An arginine on a helix of the target anchored the site, forming hydrogen bonds to the backbone of a binder loop while binder leucines lay against it. The target was a bacterial Peptidase M15A C-terminal domain-containing protein, and the binder was a 94-residue minibinder. All structures and outcomes described here were computed, and none was tested experimentally.

Target sequence: MNILKFCALVITLRAKWPFSVTSWGRTVKHNKDVGGVEGSDHLMWLGMDVILEPMEKNLDFEKDAGKIGLTALFENDHYHLQINRI

Starting binder: NPDDKLNPDERKVLDKGIEEVKALVEEGKKAKSKKEAGKIAKKALRVFIKVLKKLGGDTTDLDKILKKPKMPGPYRKLIRLMYNPLMAIRAALQ

Structure prediction before any mutation:
Amino acid sequence: MNILKFCALVITLRAKWPFSVTSWGRTVKHNKDVGGVEGSDHLMWLGMDVILEPMEKNLDFEKDAGKIGLTALFENDHYHLQINRI
Amino acid sequence: NPDDKLNPDERKVLDKGIEEVKALVEEGKKAKSKKEAGKIAKKALRVFIKVLKKLGGDTTDLDKILKKPKMPGPYRKLIRLMYNPLMAIRAALQ
Repeated sequence: MNILKFCALVITLRAKWPFSVTSWGRTVKHNKDVGGVEGSDHLMWLGMDVILEPMEKNLDFEKDAGKIGLTALFENDHYHLQINRI
Repeated sequence: NPDDKLNPDERKVLDKGIEEVKALVEEGKKAKSKKEAGKIAKKALRVFIKVLKKLGGDTTDLDKILKKPKMPGPYRKLIRLMYNPLMAIRAALQ
């Protein structure tokens, strides 16, 4: 169950990096209500947007995420966290 | 996917865990110090780990974190971070 893995990894990362969560996936119902892609309903909960303080590109954060199996993508005003594929 | 669904026992444990962490979120709002909020955050982590174990999740790293004397704040946000994943798990696994 990838959702269990993602949730455990996010909290593990948060134990070192005191980030704030600004966005997380949608429920299946809400996703359908706003026209979201049905084939990726499980993936809607496998990605999350977070804010660091300071919010700037941080290679140590990216490296620490990668070590535990998350990908941290810098998107200027937030980081996107997602579970590594494979 | 059948592997992505909760059986009745798992659903019961998850529902109870959600209610327990929801109560801890409210306690965290009333905490009068960072120390009190930190203790509440640890209680929330224990509930979260218990639920993950019941659902077959790997809690190895989280068990190590639980043994540390402190987790970084802010604790109200941390407690909510443990509540929202449980809600997400229930929604995803139905």

The first design carried G73W, in the binder loop where the glycine backbone hydrogen-bonded to that arginine, target R14. The result was a large predicted loss, and the binder could not be placed reliably on the target. The loop may have needed glycine's small size or backbone freedom to fit around R14.

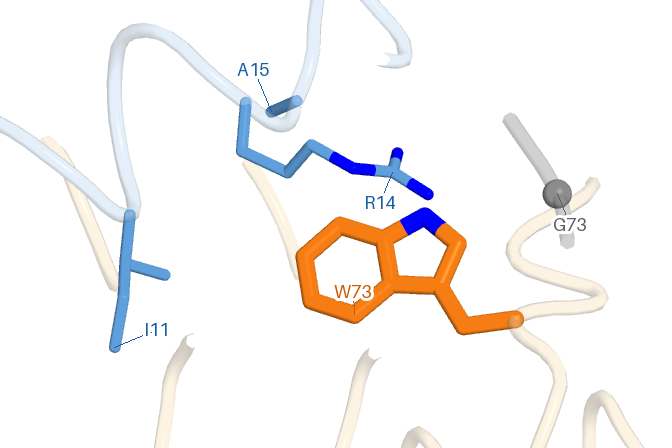
G73W laid onto the earlier pose near target I11, R14 and A15, with the old side chain gray, the new one orange and target residues blue. In every panel, a dashed line is a polar contact in that particular model; a bond that most other predictions lack is treated as absent in the text.

L55A/L78I/A88F changed binder residues that rested on target L4, on R14, and on W24 and W45, respectively. It brought a large predicted loss against the start, with no dependable complex. Reduced cover of L4, altered packing at R14 or crowding at the tryptophans could each have contributed.

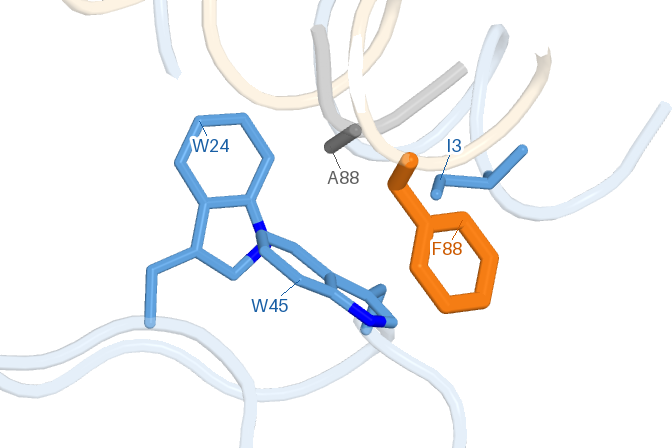
A88F beside target I3, W24 and W45.

A88L changed only the alanine facing target W24 and W45. The prediction was essentially unchanged, and the start remained the current lead. Leucine touched the same tryptophans and binder A92 gained contact with W45, suggesting room for a larger aliphatic group but little benefit from it.

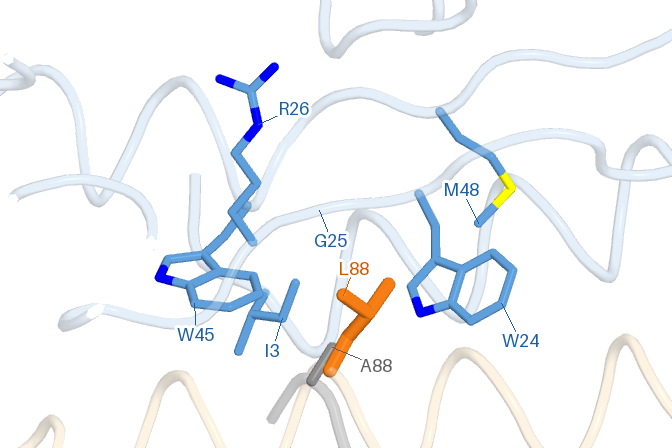
A88L among target I3, W24, R26 and W45.

I65V shortened an isoleucine in binder helix 3 that lay against target T12 and A15. This gave a predicted gain and became the current lead. Valine retained A15, binder L62 picked up T12, and binder N84 eased away from target W24. The smaller side chain may have let helix 3 settle better against the target helix.

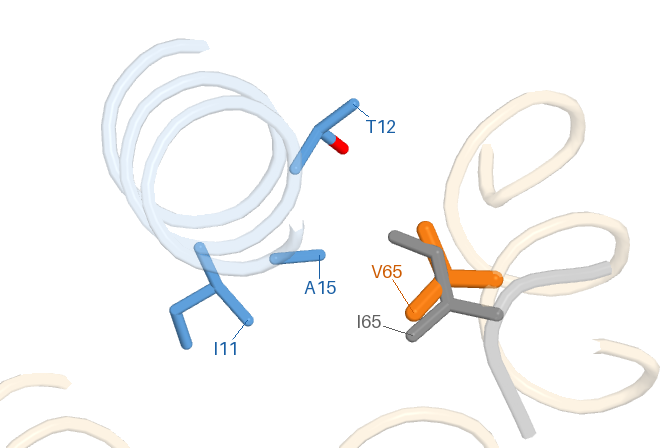
I65V facing target I11, T12 and A15.

On that background, L81M replaced a leucine contacting target V10, I11 and R14. The design came out level with the current lead and was not kept. Methionine held those partners and also reached target F19 and V21, but the cost of ordering a more flexible chain may have offset the extra reach.

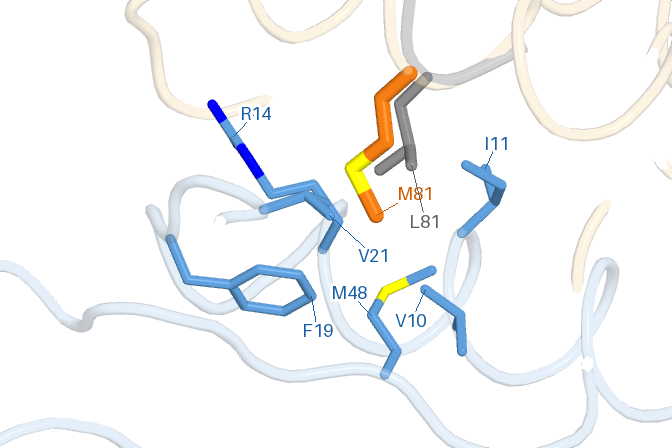
L81M amid target V10, I11, R14, F19 and V21.

L55N/I89D/L93V altered the binder's cover of the target's N-terminal end, where L55 met target L4, I89 met I3, L4 and C7, and L93 met M1. A large predicted loss followed, leaving the binding mode uncertain. An amide and a carboxylate were probably poor partners for this nonpolar patch, although no edit was tested separately.

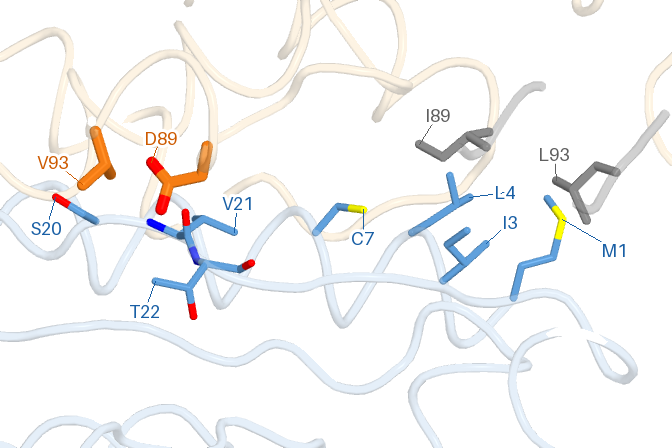
I89D and L93V laid onto the earlier pose, with target M1, I3, L4 and C7.

In L55A/L81A/N84D, the original L55 touched target L4, L81 spanned target V10, I11 and R14, and N84 only grazed target W24. The combination produced a large predicted loss and no reliable placement. Truncating both leucines plausibly removed needed hydrophobic surface, though the new charge could also have mattered.

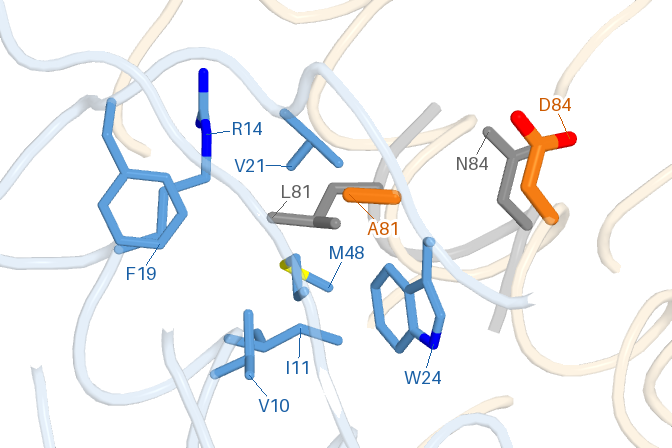
L81A and N84D near target V10, I11, R14 and W24.

L45A trimmed a leucine in binder helix 2 that made only marginal contact with target I11. The predicted loss was large, and no credible complex emerged. So slight a contact did not explain the result; the leucine may instead have supported the binder's own helical core.

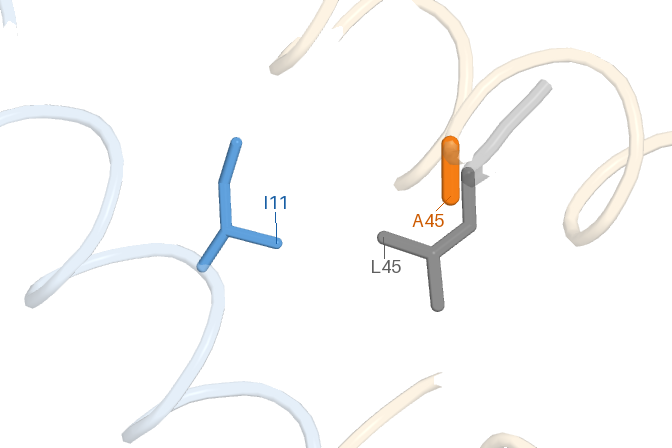
L45A opposite target I11.

L62M/K77Y/M82R edited a leucine seated on target A8, I11 and T12, a lysine hydrogen-bonded to target S20, and a methionine against target I11. It suffered a large predicted loss, with the binder's position unresolved. Burying arginine beside I11 was one likely penalty, but its effect could not be separated from the others.

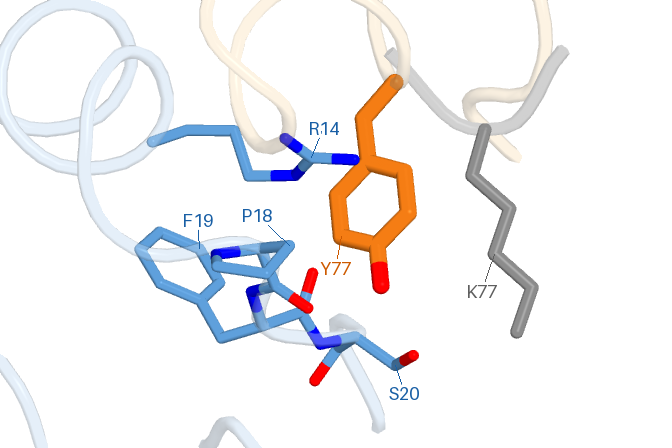
K77Y laid onto the earlier pose beside target R14, P18, F19 and S20.

L45Q/F48Y/G73Y changed the leucine at the edge of target I11, a phenylalanine covering target C7 and I11, and the glycine bonded to target R14. This too was a large predicted loss without a trustworthy complex. Binder positions 45 and 73 had each been sensitive alone, so the added hydroxyl at 48 could not be judged.

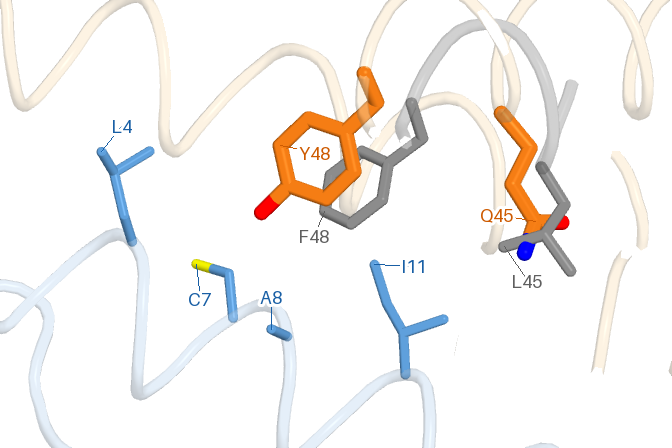
F48Y and L45Q with target L4, C7, A8 and I11.

P85W replaced a proline in binder helix 4 that sat against target C7 and W24. The edit caused a large predicted loss, and the partners no longer adopted a well-defined arrangement. An indole ring was probably too bulky for such a close approach.

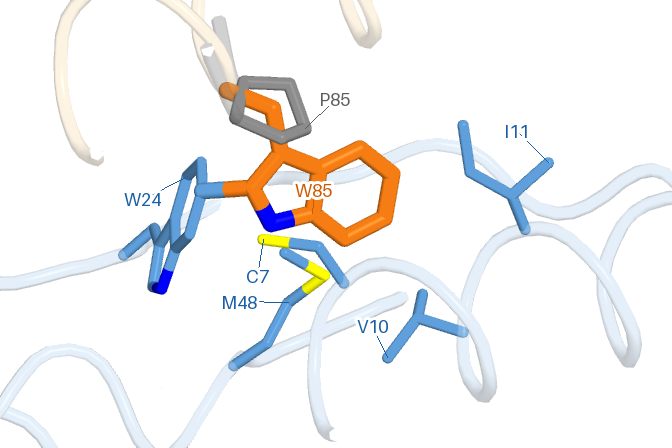
P85W near target C7, V10, I11 and W24.

P72A edited a loop proline that touched target A15, K16 and P18 and hydrogen-bonded through its backbone to R14. A predicted gain made this the current lead, now I65V/P72A. Alanine kept the R14 bond and the K16 and P18 contacts, and added a backbone-to-backbone hydrogen bond with A15. Elsewhere, binder V65 reached target T12, binder L81 reached target F19, and binder K77 formed a salt bridge with target E53. Unlike proline, alanine has a backbone NH to donate, which probably let the loop fasten onto the end of the target helix.

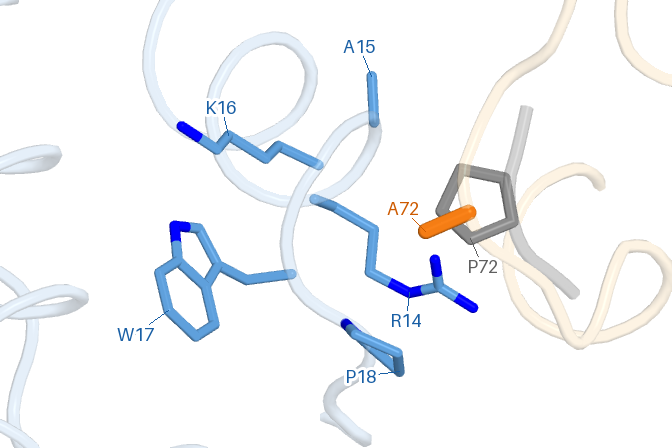
P72A alongside target R14, A15, K16 and P18.

D61L exchanged an aspartate lying on target T12 for leucine. It made no appreciable predicted difference and was set aside. Leucine added contact with target I68, but binder K77 lost its salt bridge and binder L81 left target F19, so the changes may have cancelled.

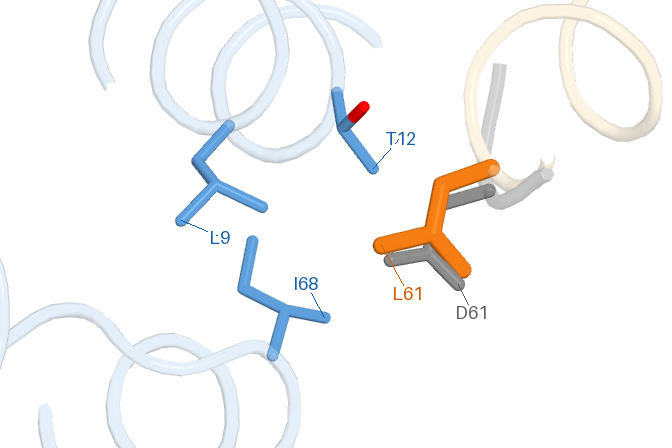
D61L with target L9, T12 and I68.

K77S/M82Y/A92S replaced the lysine linked to target S20 and E53, the methionine on target I11, and an alanine just brushing target I3 and W45. The outcome was a large predicted loss. S77 lost both polar links and only skimmed target R14, while Y82 stayed on I11 and S92 met I3. Binder N84 regained target W24, but binder L52 left target A8, and binder L62 and V65 left target T12. The bulkier tyrosine may have displaced these helices, compounding the missing polar links, although no single edit could be blamed.

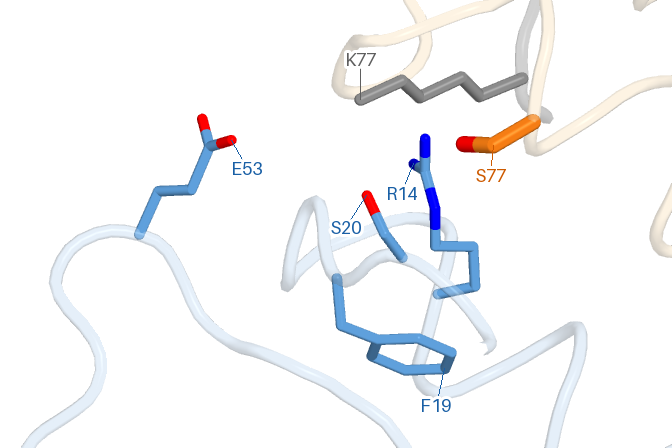
K77S near target R14, F19, S20 and E53.

L45K/L62F/L78Y substituted three binder leucines, the first bordering target I11, the second on A8, I11 and T12, and the third against R14. A large predicted loss resulted, and the complex could not be modelled with confidence. A charge near the binder core and aromatic rings in leucine-sized spaces were both plausible causes.

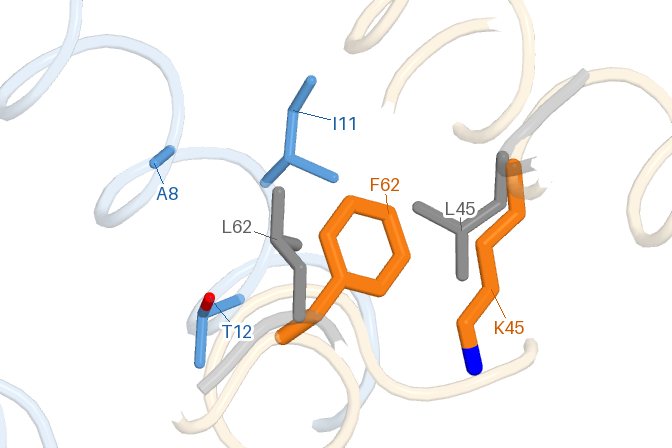
L62F and L45K laid onto the earlier pose by target A8, I11 and T12.

L52Q put an amide where leucine had contacted target L4 and A8. The prediction held steady, and the current lead was retained. Glutamine still lay on L4 and hydrogen-bonded to its backbone, perhaps compensating for leaving A8. Binder A72 also lost contact with target P18.

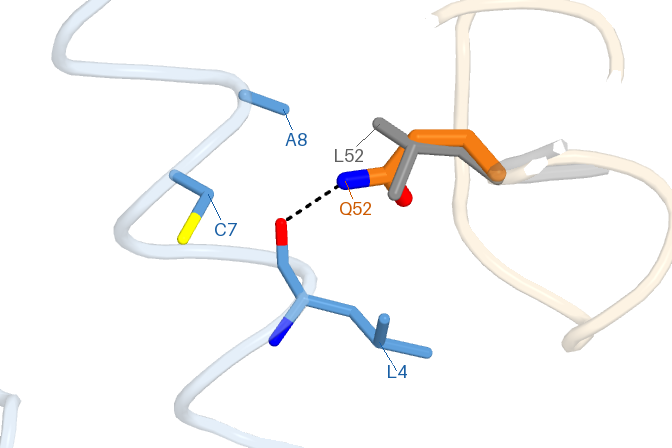
L52Q beside target L4, C7 and A8.

D3E/P85S/A92V changed a loop aspartate with no consistent target contact, the proline against target C7 and W24, and the alanine at the fringe of target I3 and W45. The design delivered a predicted gain, and all three edits were kept. V92 now sat against target I3, H42 and W45, S85 retained only C7, and E3 scarcely reached target M1. Fuller packing by valine was a reasonable explanation, but the edits were not isolated.

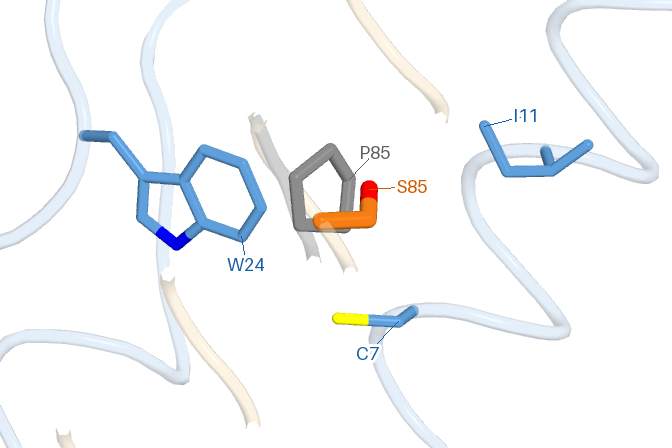
P85S with target C7, I11 and W24.

The best design overall was D3E/I65V/P72A/P85S/A92V, a large predicted gain over the start with a confidently modelled interface.

Final binder: NPEDKLNPDERKVLDKGIEEVKALVEEGKKAKSKKEAGKIAKKALRVFIKVLKKLGGDTTDLDKVLKKPKMAGPYRKLIRLMYNSLMAIRAVLQ

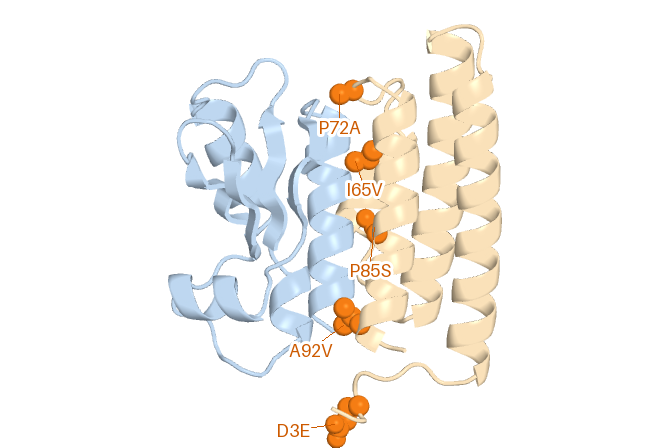
The final complex, with the target pale blue, the binder pale orange and side chains that differ from the start as orange spheres.

The predictions favored a nonpolar binder face along target L4, C7, A8, I11, T12 and A15, supplied by binder F48, L55, L62, V65, L81, M82 and I89, with L45 probably supporting it from behind. Around target R14 and A15, they favored binder L78 and a loop offering backbone hydrogen bonds, with alanine at 72 and glycine at 73. Binder K77 provided polar links to target S20 and E53, though the salt bridge appeared dispensable. Near the target tryptophans, the preferred design had small residues at binder positions 85 and 88 and valine at 92, while Q52, L61, M81 and L88 were tolerated without benefit. The clearest things to avoid were tryptophan at 73 or 85 and truncation of L45. On the weaker evidence of combined edits, the predictions also disfavored charges at 45, 82 or 89, aromatic rings at 62, 78 or 82, and alanine at 55 or 81.